Interviewer: The target is a PAS fold-4 domain-containing protein from Geovibrionaceae, possibly just one domain of it.

Target sequence: MENKNTKTEEQVLEAFHMMWDEYPSPVMLLSRRHDIITVNKAANTMGIPKGIKCHELTPGVSHAKYCRAAEALKTKTATRAVCKLETTEQVIDSYWIPVHEGGGYLLHFGNDITEYADDSLFA

Starting minibinder: MSESELLLRREEEEERNLIDVFENFYLQAQRLERRDGGGSSPRTRHFERNMRRAYRQFSENLARRRRRRRRRH

A model of the two together, with the target as the first chain:
Amino acid sequence: MENKNTKTEEQVLEAFHMMWDEYPSPVMLLSRRHDIITVNKAANTMGIPKGIKCHELTPGVSHAKYCRAAEALKTKTATRAVCKLETTEQVIDSYWIPVHEGGGYLLHFGNDITEYADDSLFA
Amino acid sequence: MSESELLLRREEEEERNLIDVFENFYLQAQRLERRDGGGSSPRTRHFERNMRRAYRQFSENLARRRRRRRRRH
């Protein structure tokens, strides 16, 4: 264990819901193994389930290879990527934010920026 | 140390831990925007609006949590 000042899951869950529950877009808290631990109200309303892997939300697409979640966990540093979803043509500005000194928990959220998108976002 | 002092100390530690997790989320997102963002671009303004909403939500929830604690005493 590299870090003995680890936040508990309970602490992370409480802060997550205090910050994100009323956020207008889906937000998820992931484990280091990419399990969806909890979601905000917007994600819950959209039917995003807890207790499954994040990549299982879109079966047949390997999101883990294109997402920056593994990098964020490995480096313990937040990552960001702008992704164009082939099936919906949405442009999503995605963030993965690890909890410092804590257990491999990862905040994941995205903002739909399709209205603002141009080719320079994909450089 | 009295039971009252131990309870107060525990509640203060819990509040500090919540703030630490909040600051981690907020500061890391801001750092990414400064590194990768386009200043006053529509994308950056969208990000800033959403983050202000998240900040406000946390602040309101923290204030509510503090009020509940005071009513118990």

Where do they meet?

Designer: Two binder helices lie across the target's helix around Met19, the following loop and neighbouring strands. These structures and binding outcomes are all computed, with nothing made or measured.

Interviewer: Characterise the first candidate, V21I.

Designer: Predicted binding improves. In the binder's first helix, Val21 touches target Lys7 and Ala15. Isoleucine keeps both and adds Gln11 and Val12, so its extra carbon probably fills spare room. It becomes the baseline.

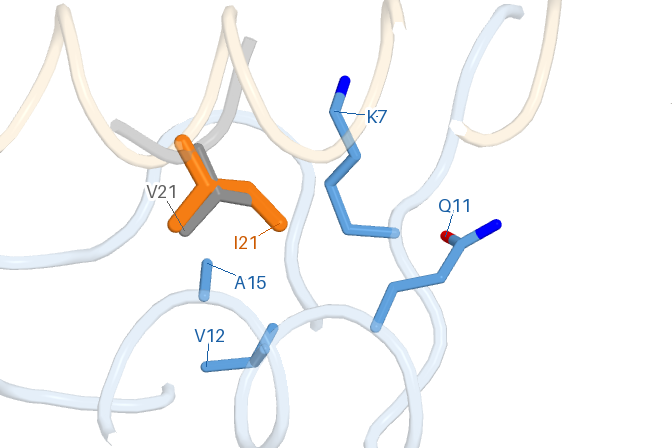
V21I beside target Lys7, Gln11, Val12 and Ala15, with the old side chain gray, the new one orange and target residues blue. Dashes in these pictures mark polar contacts in a single prediction; a bond that most other predictions lack is treated as absent in the text.

Interviewer: What is the net effect of N24T/F25M?

Designer: A predicted gain. Threonine trades asparagine's hydrogen bonds to target Pro98 and His100 for one to Glu101. Methionine keeps phenylalanine's contacts with target Met19, Trp20 and Leu107, losing Val99 but adding Ala15 and Phe16. Flexibility may suit this hydrophobic patch, though neither mutation is isolated. Both join the baseline.

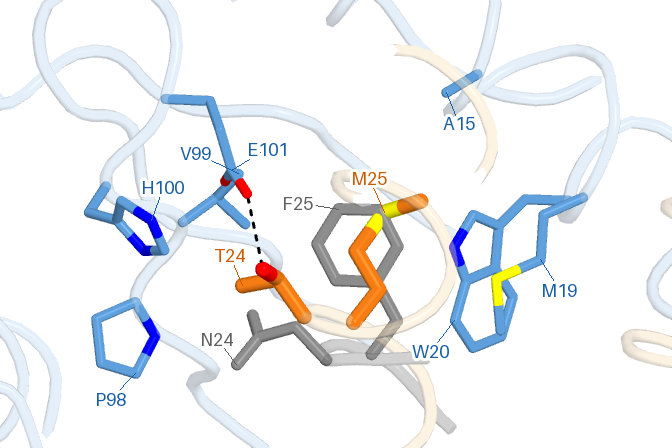
N24T/F25M near target Ala15, Met19, Trp20 and Glu101.

Interviewer: Is the target bound less tightly after R43L?

Designer: Yes, the prediction is weaker. In the second helix, leucine keeps contact with target Ile113 and removes a like charge beside target Arg80. However, binder Glu33 loses its bonds to Arg80 and Tyr95, which may outweigh that relief.

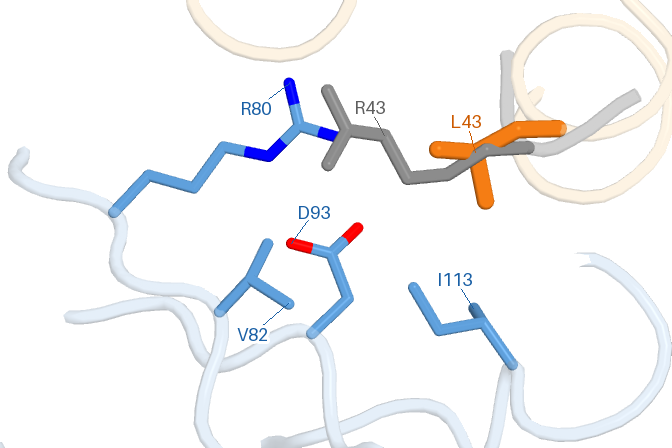
R43L near target Arg80, Asp93 and Ile113.

Interviewer: How does E33I/E48G fare?

Designer: Predicted binding is greatly impaired. Isoleucine gives up Glu33's salt bridge to target Arg80 and hydrogen bond to Tyr95. Position 48 has no lasting target contact either way, but glycine could destabilize the second helix. Either mutation might be responsible.

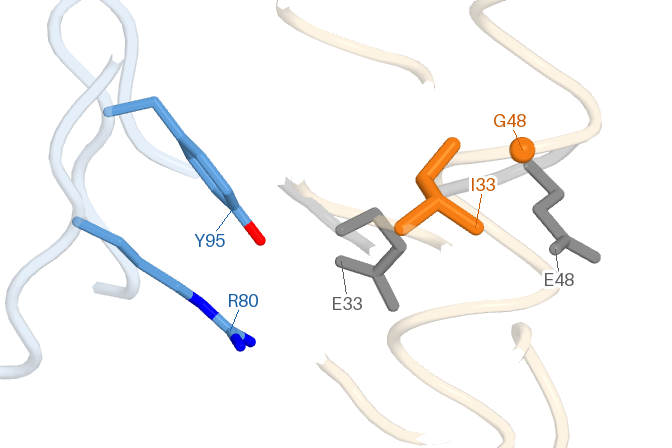
E33I/E48G with target Arg80 and Tyr95.

Interviewer: What does D20E do overall?

Designer: Essentially nothing to predicted binding. Both acids form a salt bridge with target Lys7, so the extra length seems unimportant. The baseline keeps aspartate.

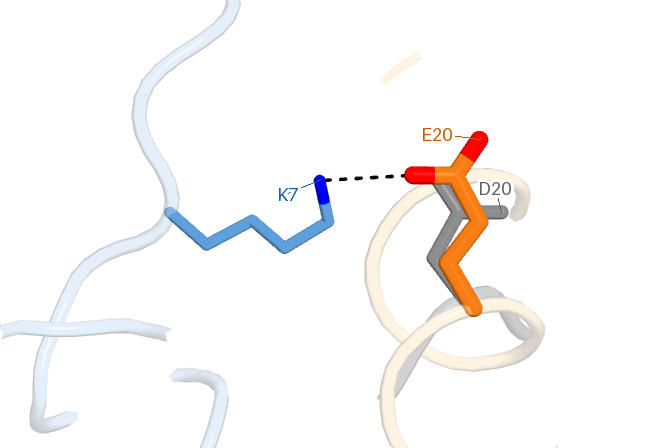
D20E beside target Lys7.

Interviewer: Does N50R loosen the hold?

Designer: No, it is predicted to be about as tight. Arginine keeps asparagine's contacts with target Tyr23 and Pro24 and adds hydrogen bonds to Ser25 and Asn111. Binder His46 loses Asn111, perhaps offsetting that. The baseline stays.

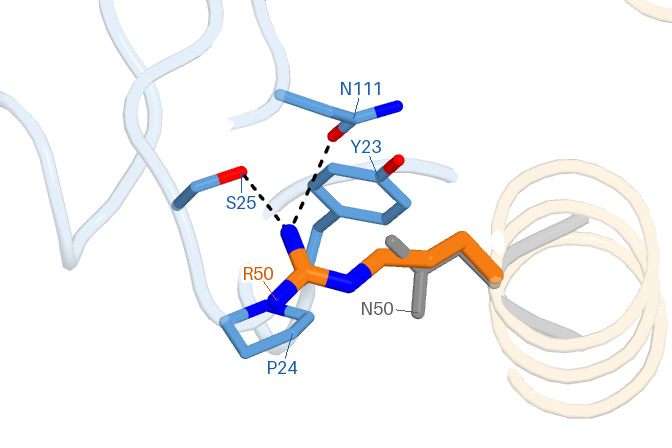
N50R among target Tyr23, Pro24, Ser25 and Asn111.

Interviewer: Describe the outcome of E14D/I21V/Y26W.

Designer: Weaker predicted binding. Binder Asp14 gains a hydrogen bond to target Gln11, but valine loses Lys7 and Gln11, and tryptophan only grazes Met19, where tyrosine rested. Valine's disadvantage fits the earlier comparison, though the others may contribute.

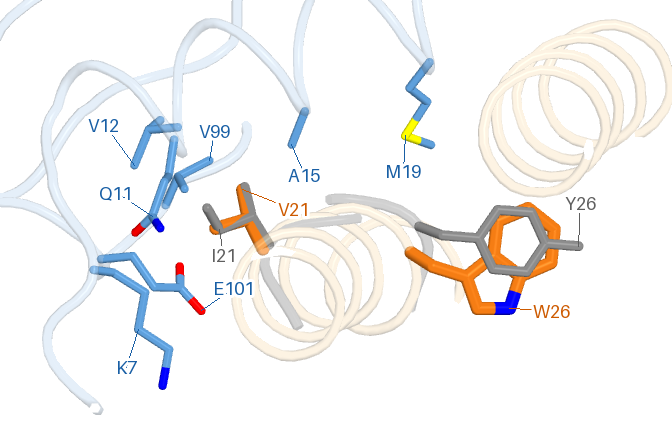
I21V and Y26W near target Lys7, Gln11, Ala15 and Met19.

Interviewer: And the net effect of L32Q?

Designer: A large predicted loss, with no reliable placement of the binder. Leu32 nestles against target Ala78, Thr79, Arg80 and Tyr95. A polar amide probably cannot replace that hydrophobic fit.

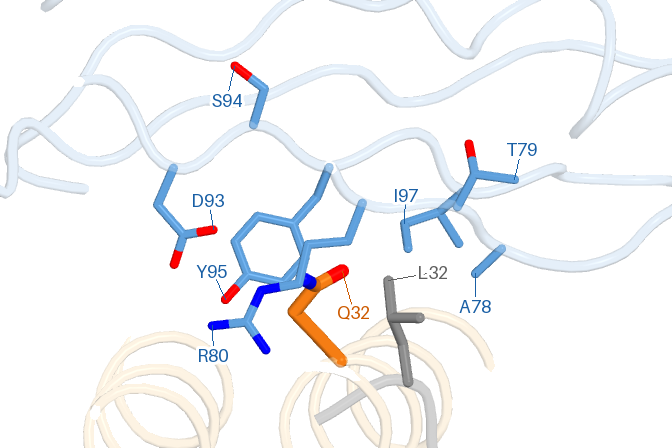
L32Q laid onto the baseline's pose, near target Ala78, Thr79, Arg80 and Tyr95.

Interviewer: Is binding looser with L18I/I21F/E33D?

Designer: Yes, far looser by prediction, and the arrangement becomes uncertain. Binder Leu18 and Ile21 both sit against target Gln11 and Ala15, where altered branching or a ring could crowd the fit. Aspartate may fall short of target Arg80. These remain guesses.

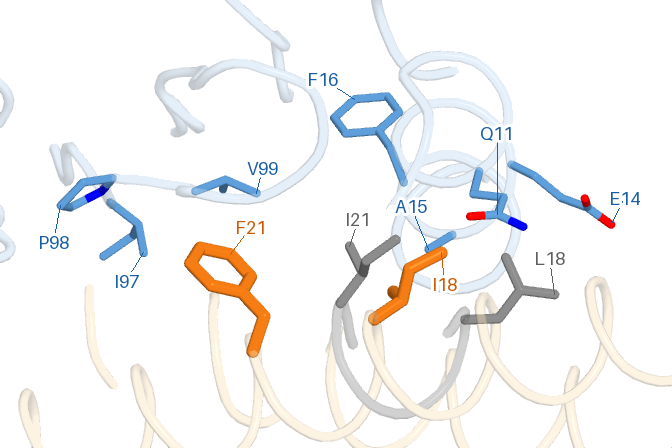
L18I and I21F laid onto the baseline's pose, near target Gln11, Glu14, Ala15 and Phe16.

Interviewer: What comes of L32Q/N50R?

Designer: Severely impaired predicted binding, again without a dependable pose. N50R alone is about neutral, while L32Q alone does similar damage, which points to losing leucine from the target's strands.

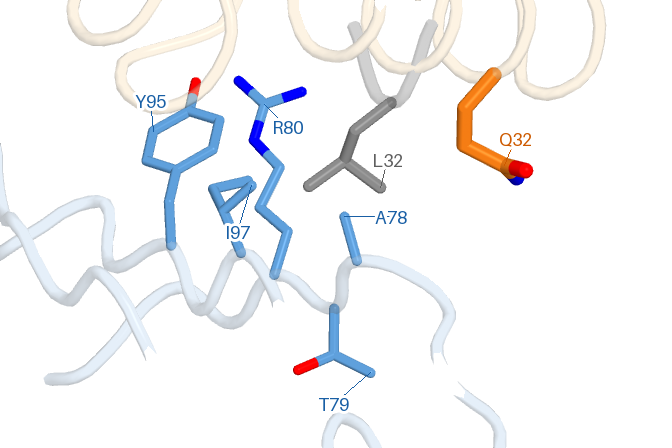
L32Q laid onto the baseline's pose, beside target Ala78, Arg80, Tyr95 and Ile97.

Interviewer: Where does F22I/D36E/R43E leave us?

Designer: At a predicted net loss. Isoleucine keeps target Met19 and adds Ala15, Glu36 gains a salt bridge to target Arg80, and Glu43 retains Ile113 without the charge repulsion. That sounds favorable, but binder Asn17, Leu18 and Ile21 each lose a contact, which may matter more.

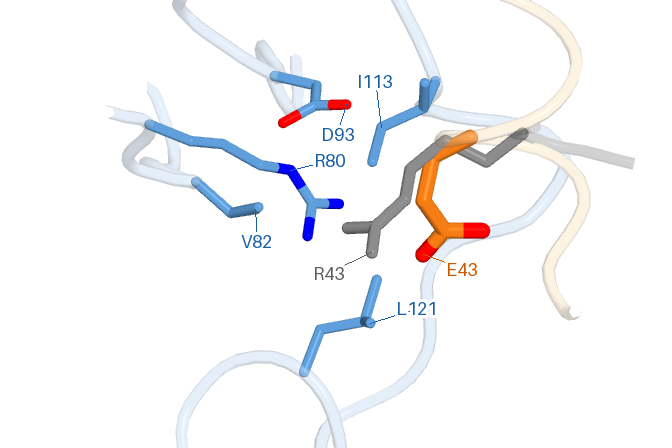
R43E near target Arg80, Asp93, Ile113 and Leu121.

Interviewer: Does F22W/Q28F/L62M weaken binding?

Designer: Yes, sharply in the prediction, leaving no trustworthy complex. Phenylalanine cannot make Gln28's hydrogen bond to the backbone of target Pro98. The other mutations reshape contacts with target Met19 and Met18, so the cause is unresolved.

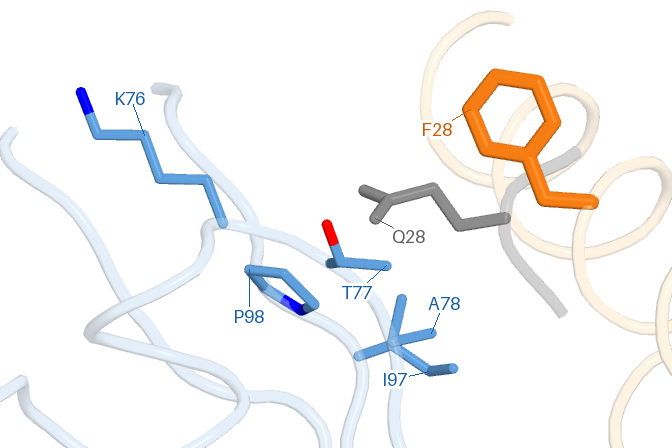
Q28F laid onto the baseline's pose, near target Ala78, Ile97 and Pro98.

Interviewer: Characterise E33F/R35F/R53Y.

Designer: Predicted binding is roughly unchanged. Neither phenylalanine holds a target contact, so Glu33's bonds disappear, along with Arg35's faint touch. Tyr53 leaves target Pro24 for Trp20 and Tyr23, hydrogen bonding to the backbone of Glu22 and Tyr23. That may compensate, or Glu33 may be dispensable. None is kept.

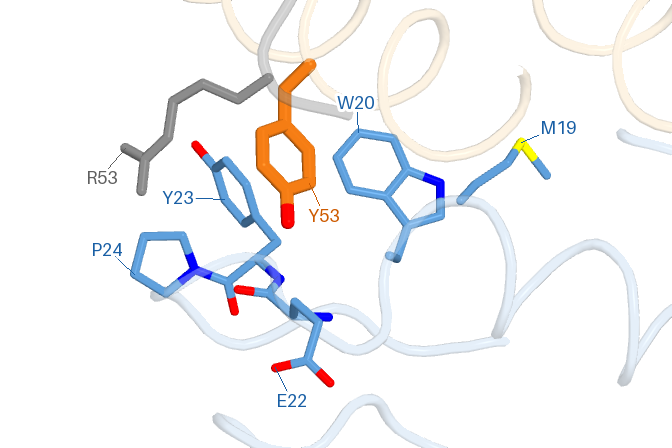
R53Y near target Trp20, Glu22, Tyr23 and Pro24.

Interviewer: What is the balance for N17L/L62V?

Designer: A large predicted loss. Leucine lacks Asn17's hydrogen bond to target Gln11 and its contact with Lys7, and binder Asp20 loses its salt bridge too. The shorter Val62 scarcely reaches target Met18. Both changes plausibly cost something.

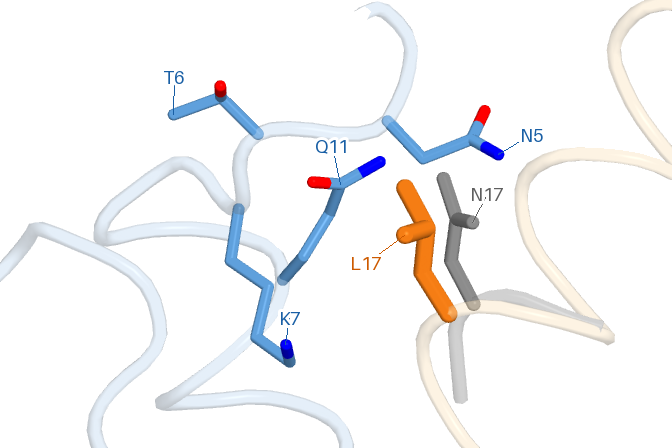
N17L near target Lys7 and Gln11.

Interviewer: Is the grip weaker with E14D/A29M/R53I?

Designer: Yes, as modelled. Binder Asp14 bonds to target Gln11, Met29 reaches Trp20 and Ile97, which alanine hardly could, and Ile53 keeps Pro24. However, binder Asn17 and Thr24 lose their hydrogen bonds, suggesting the additions displace the first helix.

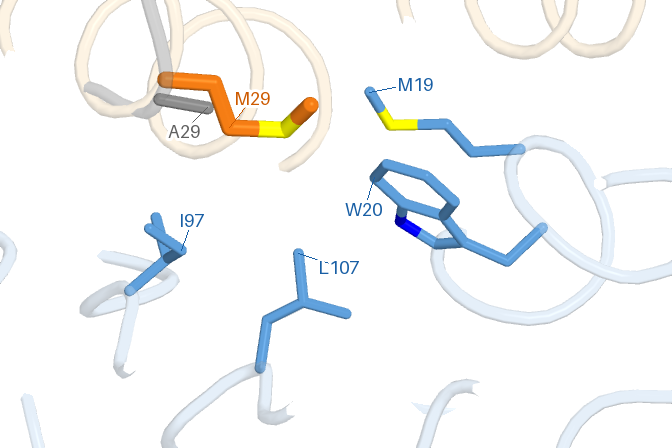
A29M near target Met19, Trp20, Ile97 and Leu107.

Interviewer: How does E13Q/F47L/N50R turn out?

Designer: Predicted binding improves. Gln13 just brushes target Asn5, Leu47 exchanges Tyr95 and Phe109 for Asn111, and Arg50 again bonds to Ser25 and Asn111. Binder Arg43 leaves target Arg80 and meets Tyr116, while Glu33's bonds vanish. Since N50R alone is neutral, the gain presumably needs at least one companion. All three enter the baseline.

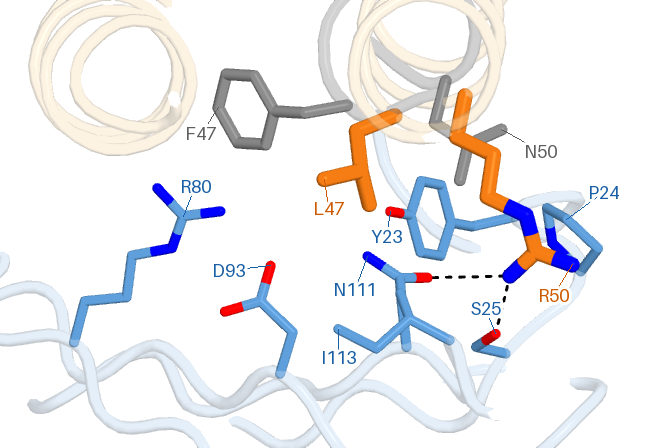
F47L and N50R near target Tyr23, Pro24, Ser25 and Asn111.

Interviewer: What is the net effect of N17Y/P42Y/R50L?

Designer: A heavy predicted loss, with no credible docking. Leucine cannot supply Arg50's hydrogen bonds, and bulky tyrosines replace Asn17 at target Gln11 and Pro42 at target Tyr116. Their effects cannot be separated.

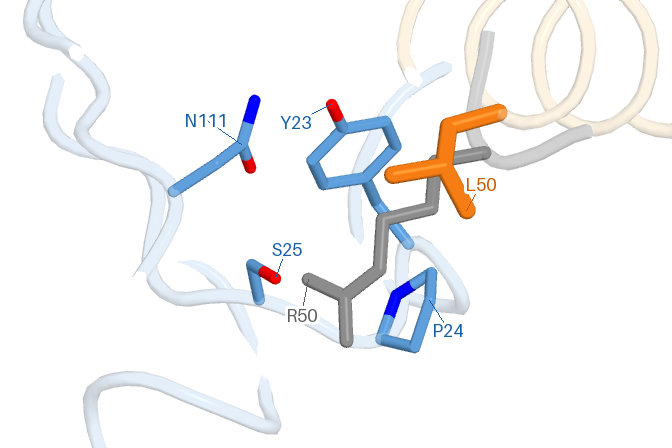
R50L near target Tyr23, Pro24, Ser25 and Asn111.

Interviewer: Is the target held less tightly after L18I?

Designer: Yes, the prediction is weaker. Isoleucine keeps target Gln11, Glu14 and Ala15 and adds Met18. Yet binder Met25 loses Ala15 and Trp20, and Tyr26 loses Met19. Branching nearer the backbone may shift the helix.

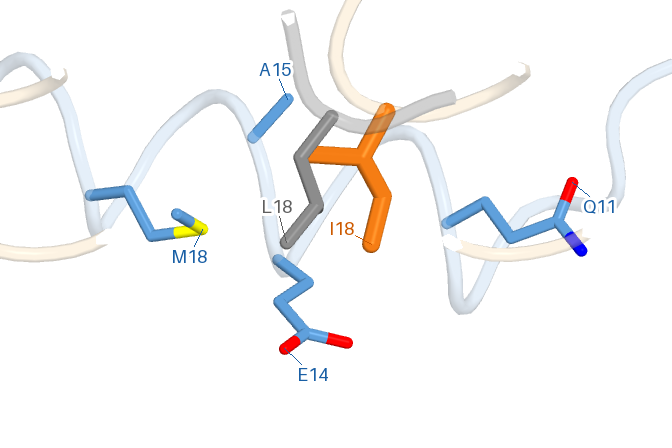
L18I beside target Gln11, Glu14, Ala15 and Met18.

Interviewer: Describe the result of N17T/D20Y/A54V.

Designer: Much poorer predicted binding. Threonine loses the hydrogen bond to target Gln11 and contact with Lys7, while tyrosine abandons the Lys7 salt bridge. Valine touches target Met19, Trp20 and Tyr23 just as alanine does. The polar losses are plausible causes, though crowding is possible.

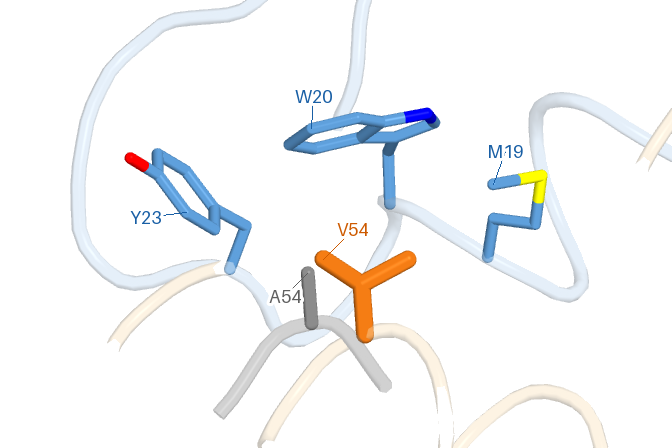
A54V against target Met19, Trp20 and Tyr23.

Interviewer: Which design is best overall?

Designer: The one carrying E13Q/V21I/N24T/F25M/F47L/N50R, with a confidently modelled interface and far better predicted binding than the start.

Final sequence: MSESELLLRREEQEERNLIDIFETMYLQAQRLERRDGGGSSPRTRHLERRMRRAYRQFSENLARRRRRRRRRH

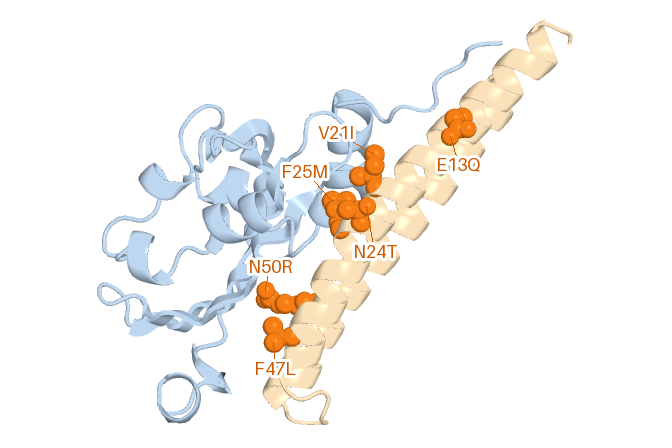
The final complex, with the target pale blue, the binder pale orange and side chains that differ from the start as orange spheres.

Interviewer: So what does this target want from a binder?

Designer: The predictions favor well-fitted hydrophobic side chains: binder Leu18 and Ile21 against the target helix around Ala15, and Leu32 against the strands near Tyr95. Single mutations support those choices. Binder Met25, Ala54, Phe58 and Leu62 cover the patch from target Met18 to Trp20, with less direct evidence.

Around that core, they favor polar partners: binder Asn17 for target Gln11, an acid at 20 for Lys7, Thr24 for Glu101 and Gln28 for the Pro98 backbone. Binder Arg50 appears in an improvement only alongside Leu47 and Gln13.

They argue against glutamine at 32, isoleucine at 18, valine at 21 and leucine at 43. Above all, they discourage adding a contact at the expense of the fit elsewhere.